The target is a putative Fis-like DNA-binding protein from Gammaproteobacteria, possibly one domain of a longer chain. The binder is a nanobody, numbered sequentially along its chain.

Target sequence: MSIHNPDPPVDLLPATPLRDHVYETLRIYFHNLGGQAPSNLYDLVQREVEPPLLEIVMQFTRGNQTKAAAILGLNRGTLRKKLRQYGLS
Starting nanobody: QVQLAESGGGLVQPGGSLRLSCSASGGIDYFRTMGWYRQAPGKQRELVASIDMGLFADTNYADSVKGRFTISRDNVEKRVYLEMNNLKPEDTAVYYCNAATRRRSYWGQGTQVTVSS

Structure prediction before any mutation:
Amino acid sequence: MSIHNPDPPVDLLPATPLRDHVYETLRIYFHNLGGQAPSNLYDLVQREVEPPLLEIVMQFTRGNQTKAAAILGLNRGTLRKKLRQYGLS
Amino acid sequence: QVQLAESGGGLVQPGGSLRLSCSASGGIDYFRTMGWYRQAPGKQRELVASIDMGLFADTNYADSVKGRFTISRDNVEKRVYLEMNNLKPEDTAVYYCNAATRRRSYWGQGTQVTVSS
Repeated sequence: MSIHNPDPPVDLLPATPLRDHVYETLRIYFHNLGGQAPSNLYDLVQREVEPPLLEIVMQFTRGNQTKAAAILGLNRGTLRKKLRQYGLS
Repeated sequence: QVQLAESGGGLVQPGGSLRLSCSASGGIDYFRTMGWYRQAPGKQRELVASIDMGLFADTNYADSVKGRFTISRDNVEKRVYLEMNNLKPEDTAVYYCNAATRRRSYWGQGTQVTVSS
């Protein structure tokens, strides 16, 4: 497998919808809890998803926050705040 | 900015136990990983244990500490713990807390662990 090819093995990404990955990951997560109730799960899932979303869009725009905010549908100030909160700025 | 506060180091006899604690404060709300590295005199800093701070608490241990050390976390409070059992003189080192985002890595000041009779 080539390390400079950012594309992963092809059978993972194009064939599997993001929503199915989220569902299956959380199904496993609850199974692994063994009956314990989680807390703050909404926030935890959000913090799992937001950083990779922000990072890939910032990479796509080569660091242009104005373009990235437009793509994300966020205010530029909101984007900047999220980037700081996640240590991505 | 981000500060990592370690505690729990000290002097202990071989076979003894210590528990290290680390908490993060400052402007970052979420770390990807937290963990512990150590550095003995004249040696390079090496990973001891790390734990994912996200949905799953996946752990990684250096081979030399497997079965003796246990890492755990409180990702709400951004804390990480290292329980060190059956300590050996070879475990003597300065132990550093580490917290990392995708772009940056942060380090504590270190806490001395000395295992000696």

How does the starting design sit? Its three binding loops lie against target helices and the chain's C-terminal end. In the first loop, the binder's Asp29 and Tyr30 meet the target's Arg47, Gln85 and Tyr86. In the second, Leu55 and Phe56 rest on a mostly greasy patch that includes the target's Leu26, Ile28, Tyr29 and Leu44, while Asp52 sits uncomfortably near Glu48, a like charge. In the third, Arg102 and Arg103 reach the target's Glu55, and Thr101 and Arg104 hydrogen-bond to the backbone of Gly87 and Ser89.

Every structure and outcome here is a computer model's opinion of the interface; none was measured at the bench. Each trial changes the template, meaning the best design so far, and a replacement is kept only if the prediction improves.

What does the first trial, p.Asp29Thr/p.Ala57Gly, do in the first and second loops? Computed binding stays about level, so the template is unchanged. Asp29 used its side chain to hydrogen-bond the target's Gln85 and its backbone to reach Arg47; Thr29 keeps only the backbone pairing with Gln85. The binder's Tyr30 gains contact with Gln85, which may offset part of the loss. Position 57 has no steady target contact either way.

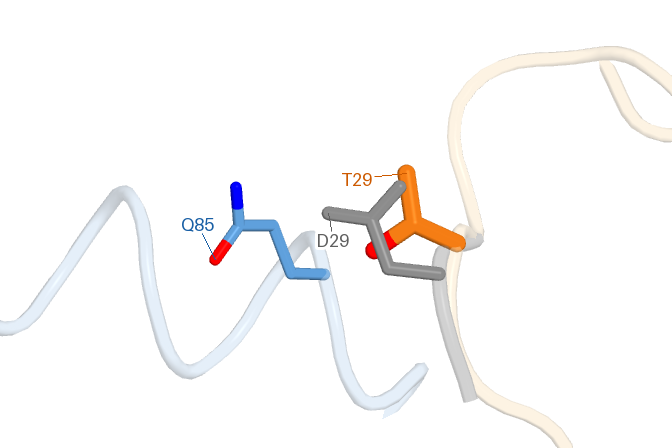
Close-up of p.Asp29Thr beside the target's Gln85, with the old side chain in gray, the new one in orange and the target in blue. Only one of the repeated predictions is pictured each time, with dashes for its possible hydrogen bonds; some don't hold up in repeat predictions, and the text doesn't count them.

How does the template respond to p.Gly27Asp/p.Arg102Tyr, one replacement in the first loop and one in the third? The modelled interface improves, and both are carried forward. Asp27 forms a salt bridge with the target's Arg84, where glycine had no side chain to offer. Arg102 touched only Glu55; Tyr102 also covers Pro51 and Pro52, a surface that plausibly suits an aromatic ring. The binder's Asp29 gains a salt bridge with Arg47 as well. The two replacements arrive together, so neither earns the credit alone.

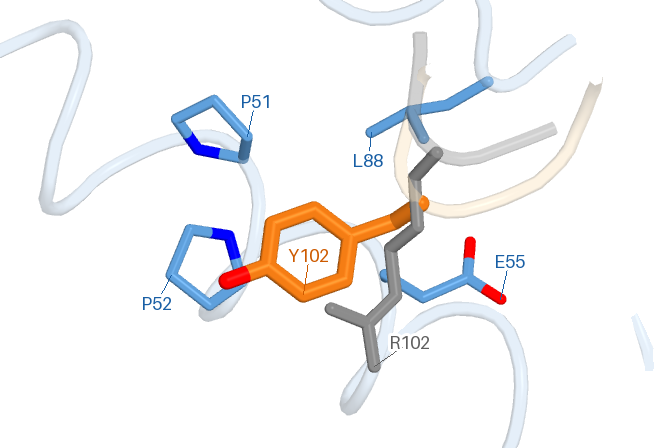
Close-up of p.Arg102Tyr with the target's Pro51, Pro52, Glu55 and Leu88.

Next, both replacements fall in the first loop: what follows from p.Asp27Ser/p.Tyr30Thr? By the model, the design is about as likely to bind as before, and the template stays put. Ser27 cannot keep the salt bridge with the target's Arg84, and the smaller Thr30 touches Tyr86 but no longer Arg47 or Pro51. Those losses would suggest a decline, so the contacts do not explain the level result.

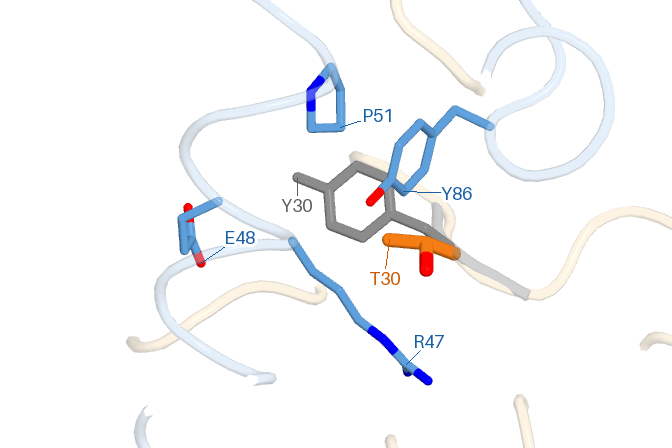
Close-up of p.Tyr30Thr near the target's Arg47, Glu48, Pro51 and Tyr86.

Does p.Asp29Thr/p.Tyr102Leu, with threonine back at position 29, shift the balance? Computed binding is again roughly unchanged, and neither replacement is kept. Thr29 gives up both links to the target's Arg47, while Leu102 still packs on Pro51 but leaves Pro52 and Glu55. Tyr30 picks up a backbone pairing with Gln85, perhaps a partial repayment.

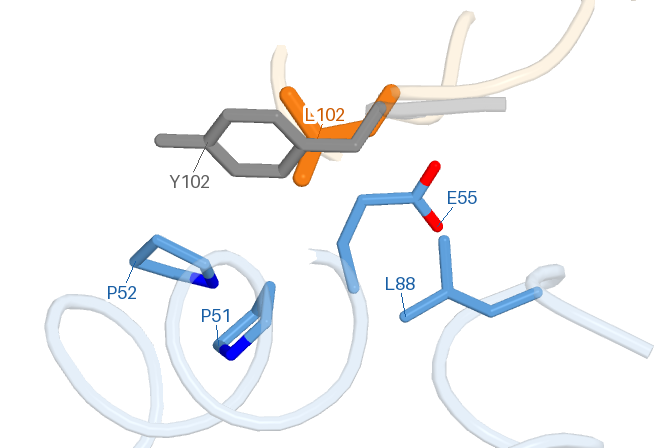
Close-up of p.Tyr102Leu with the target's Pro51, Pro52, Glu55 and Leu88.

What of two aromatic residues at once, p.Tyr30Trp/p.Arg104Tyr, in the first and third loops? Computed binding goes up, and both join the template. Trp30 covers the same target residues as Tyr30, namely Arg47, Pro51 and Tyr86, and its side chain adds a hydrogen bond to the backbone of Arg47. Tyr104 keeps arginine's hydrogen bond to the backbone of Ser89 and also packs on Gly87. More aromatic surface probably helps, though the pair cannot be split.

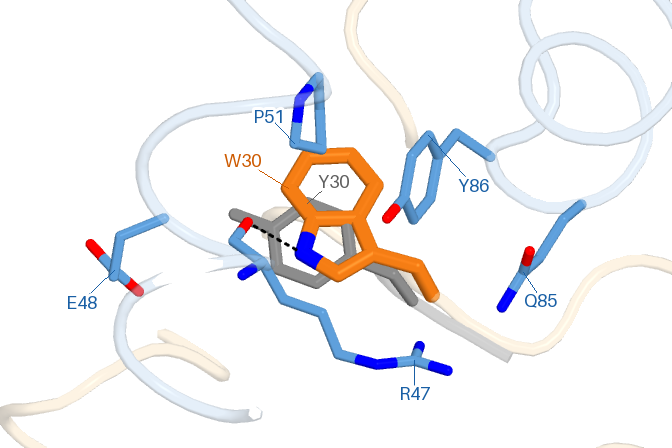
Close-up of p.Tyr30Trp with the target's Arg47, Glu48, Pro51, Gln85 and Tyr86.

Could the second loop use an aromatic too, as in p.Leu55Tyr/p.Tyr102Ile? The modelled interface deteriorates sharply, and the template stands. Tyr55 still packs on the target's Tyr29 and Glu48 and adds Thr25, but the backbone hydrogen bond to Glu48 disappears. Ile102 touches the same residues as Tyr102. The listed contacts hardly account for so large a drop; tyrosine's extra bulk at 55 is one possible cause.

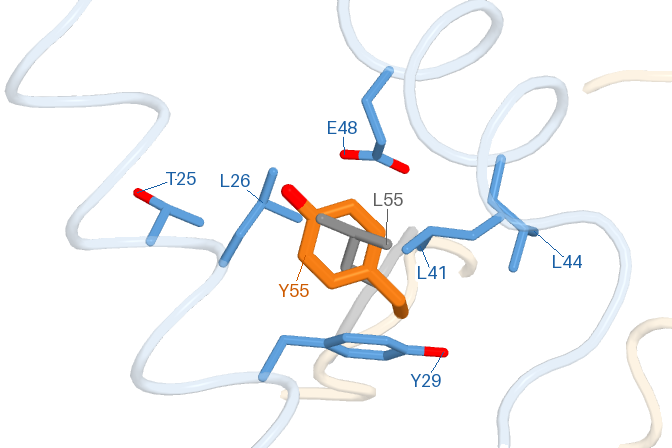
Close-up of p.Leu55Tyr near the target's Thr25, Leu26, Tyr29, Leu41, Leu44 and Glu48.

How do two leucines fare in aromatic positions, p.Trp30Leu/p.Tyr102Leu? This version is less likely to bind, by the model, and is set aside. Leu30 loses the hydrogen bond to the backbone of the target's Arg47 and its packing on Pro51, while Leu102 gives up Glu55. The binder's Asp29 also lets go of Arg47. Leucine has neither an aromatic ring nor a hydrogen-bonding side chain, which may be why this corner loosens.

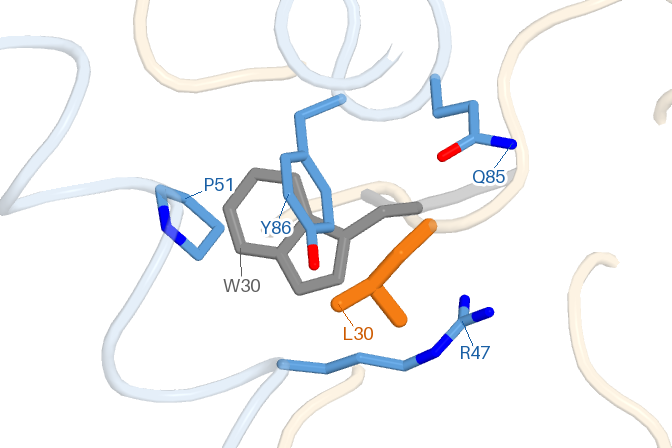
Close-up of p.Trp30Leu with the target's Arg47, Pro51, Gln85 and Tyr86.

And if leucines take neighbouring places in the third loop, p.Tyr102Leu/p.Arg103Leu? Computed binding goes down, so the template is retained. Arg103 held a salt bridge with the target's Glu55 and packed on Leu88. Leu103 still touches both, but without a charge it cannot form the salt bridge, a likely part of the cost. Leu102 trades Pro52 and Glu55 for Leu88.

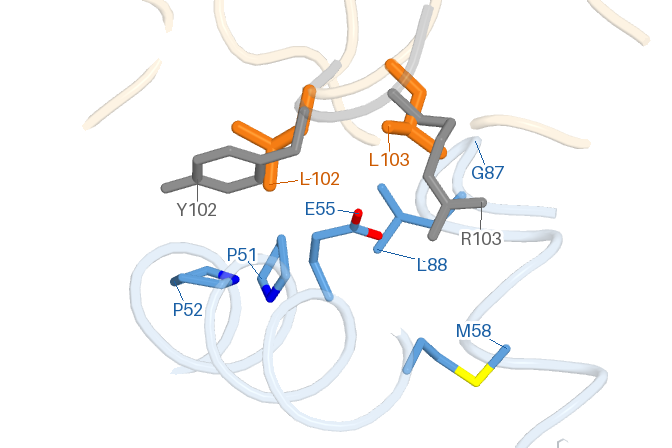
Close-up of p.Tyr102Leu/p.Arg103Leu with the target's Pro51, Pro52, Glu55, Met58, Gly87 and Leu88.

What becomes of the template with p.Leu55Asn/p.Tyr104Gly, in the second and third loops? A steep fall in computed binding, and neither is adopted. The model no longer places these residues reliably enough to read their new contacts. What is at stake is clearer: Leu55 packed on the target's Tyr29 and Glu48, and Tyr104 on Gly87. Asparagine is more polar than leucine and glycine has no side chain, so both probably give up packing.

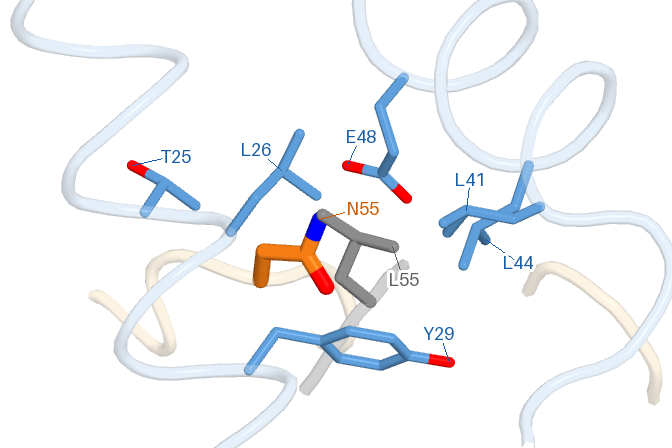
Close-up of p.Leu55Asn near the target's Thr25, Leu26, Tyr29, Leu41, Leu44 and Glu48.

Now consider p.Gly54Arg/p.Arg103His: does a positive charge near the target's Glu48, with histidine facing Glu55, make a good trade? The modelled interface deteriorates badly, and the template remains. Arg54 makes only marginal contact with Glu48, much as Gly54 did. His103 replaces the salt bridge to Glu55 with a hydrogen bond and still packs on Leu88. The binder's Thr101 loses its contacts with Gly87. These changes point the right way but do not fully explain the size of the drop.

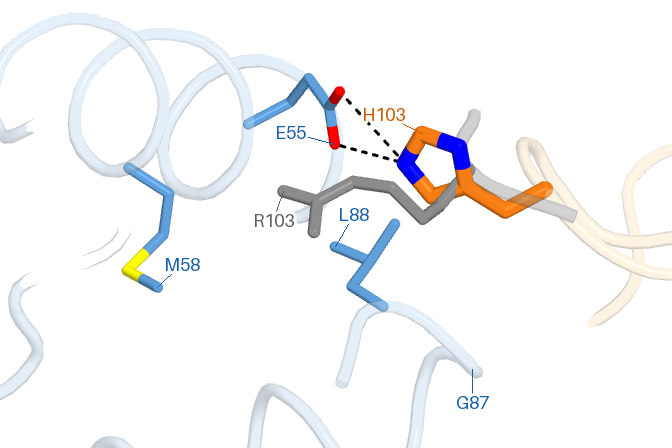
Close-up of p.Arg103His with the target's Glu55, Met58, Gly87 and Leu88.

Suppose Arg54 is paired with a change in the first loop instead, p.Asp29Gly/p.Gly54Arg. What then? The design is far less likely to bind, by the model, and the template is kept. Gly29 retains the backbone bonds to the target's Arg47 and Gln85, but with no side chain it cannot make the salt bridge to Arg47. Trp30 stops packing on Arg47, while Arg54 again gains no firm contact. Thr29 also lacked that salt bridge in a trial that came out level, so its loss may not be the whole story.

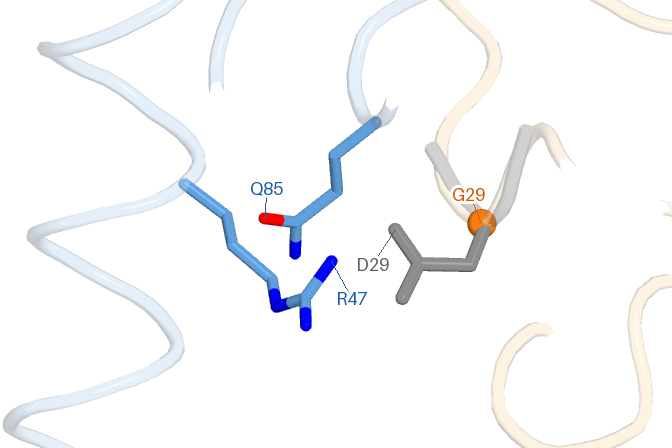
Close-up of p.Asp29Gly with the target's Arg47 and Gln85.

Can two modest swaps, p.Phe56Tyr/p.Thr101Ser, matter in the second and third loops? Computed binding drops heavily, and both are discarded. Tyr56 gains a hydrogen bond to the backbone of the target's Thr25 but loses its packing on Tyr29. Ser101 keeps the hydrogen bond to the backbone of Gly87 without the packing, and Leu55 loses its bond to Glu48. Tyrosine's added polarity may suit the greasy patch less well than phenylalanine.

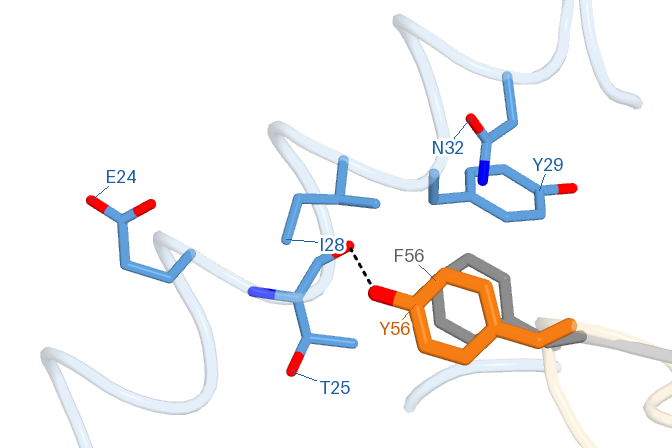
Close-up of p.Phe56Tyr near the target's Glu24, Thr25, Ile28, Tyr29 and Asn32.

What does glutamine offer at two positions, p.Gly54Gln/p.Tyr104Gln? The modelled interface deteriorates, and the template carries on. Gln54 only brushes the target's Arg47 and Glu48. Gln104 has no steady contact, so both the packing on Gly87 and the hydrogen bond to the backbone of Ser89 are gone. Glutamine's lack of an aromatic ring could explain the lost packing.

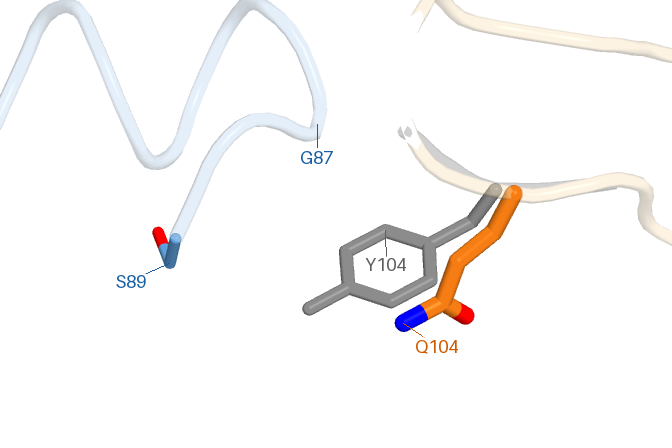
Close-up of p.Tyr104Gln with the target's Gly87 and Ser89.

Is there room for p.Asp27Lys/p.Arg103Gly, a reversed charge in the first loop and a missing side chain in the third? Computed binding falls a long way, and the template is untouched. In this template Asp27 was already only grazing the target's Arg84 and Gln85, and Lys27 does no better. Gly103, with no side chain, loses both the salt bridge to Glu55 and the packing on Leu88. Tyr104 shifts to Leu88, giving up Gly87 and Ser89.

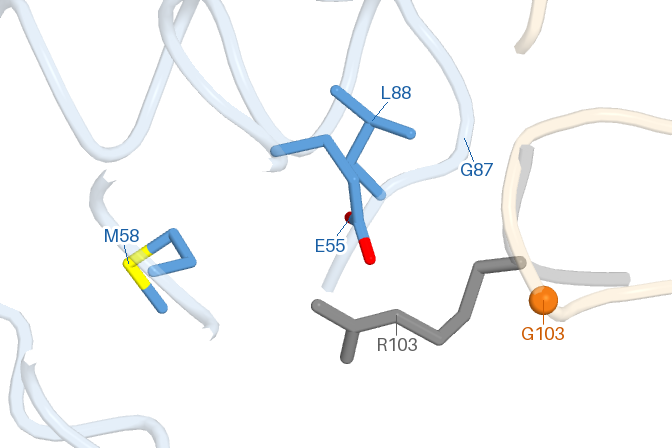
Close-up of p.Arg103Gly with the target's Glu55, Met58, Gly87 and Leu88.

Would closer relatives do, as in p.Trp30Tyr/p.Arg103Lys? The model considers this version less likely to bind, and it is not kept. Tyr30 packs on the same target residues as Trp30 but lacks the hydrogen bond to the backbone of Arg47. Lys103 still packs on Leu88, yet its positive charge forms no salt bridge with Glu55. Losing these two polar links may explain the decline.

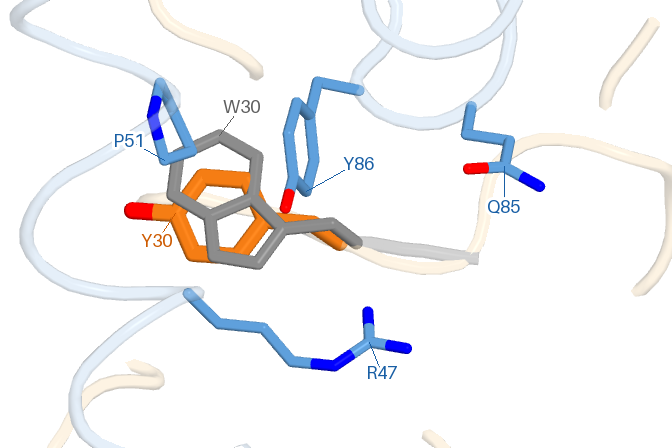
Close-up of p.Trp30Tyr with the target's Arg47, Pro51, Gln85 and Tyr86.

Finally, what if two arginines stand side by side in the second loop, p.Gly54Arg/p.Leu55Arg? Computed binding plunges, and the template stays. The model gives no dependable placement for either arginine, so their contacts cannot be read. Putting a charge where Leu55 packed on the target's Tyr29 is a plausible problem, though the two replacements are not separated.

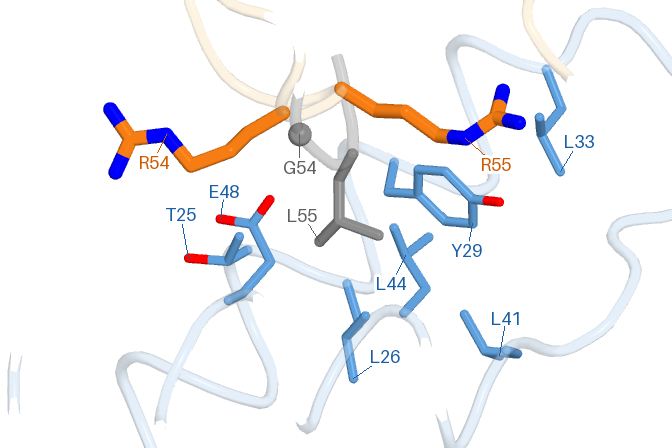
Close-up of p.Gly54Arg/p.Leu55Arg near the target's Thr25, Leu26, Tyr29, Leu33, Leu41, Leu44 and Glu48.

The best design overall is therefore the template set by p.Tyr30Trp/p.Arg104Tyr, which also carries p.Gly27Asp/p.Arg102Tyr. By the model it is far more likely to bind than the starting design, though confidence in its interface is only moderate.

Final nanobody: QVQLAESGGGLVQPGGSLRLSCSASGDIDWFRTMGWYRQAPGKQRELVASIDMGLFADTNYADSVKGRFTISRDNVEKRVYLEMNNLKPEDTAVYYCNAATYRYSYWGQGTQVTVSS

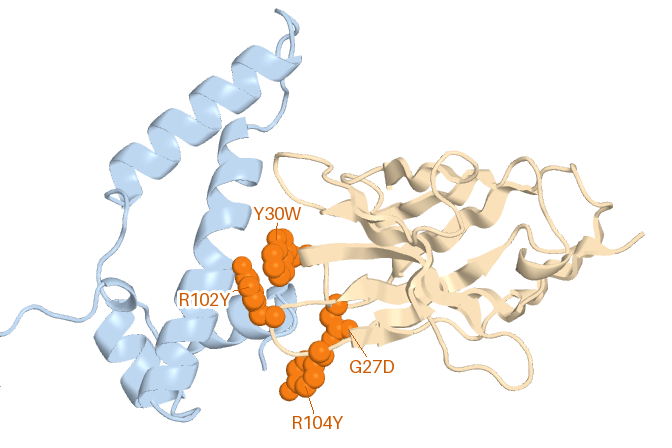
The whole final complex, with the target in pale blue, the binder in pale orange and the side chains that differ from the start as orange spheres.

What, then, does this target want from a binder? Every trial changes two positions, so these lessons are what the predictions favor, not proof about single residues.

In the second loop, they favor a greasy Leu55 and Phe56 against the patch around the target's Tyr29. Tyrosine, asparagine and arginine at 55 all accompany large drops, as does tyrosine at 56. Gly54 is best left small: arginine and glutamine there gain no firm contact and always accompany a decline.

In the third loop, Arg103 suits the target's Glu55 and Leu88; leucine, histidine, glycine and lysine all come with losses. An aromatic at 104 fits beside Gly87 and Ser89, where glycine and glutamine fare worse. Tyr102 suits the prolines, although leucine there once came out level. Thr101 is worth keeping for Gly87.

In the first loop, a broad aromatic at 30, ideally tryptophan, covers the target's Arg47, Pro51 and Tyr86, though threonine held level in an earlier template. Asp29 can pair with Arg47, but threonine is tolerated. The case for Asp27 is weakest, since serine also came out level. Above all, avoid trading the greasy contacts of the second loop for polarity or charge, or the charge of Arg103 for a neutral side chain.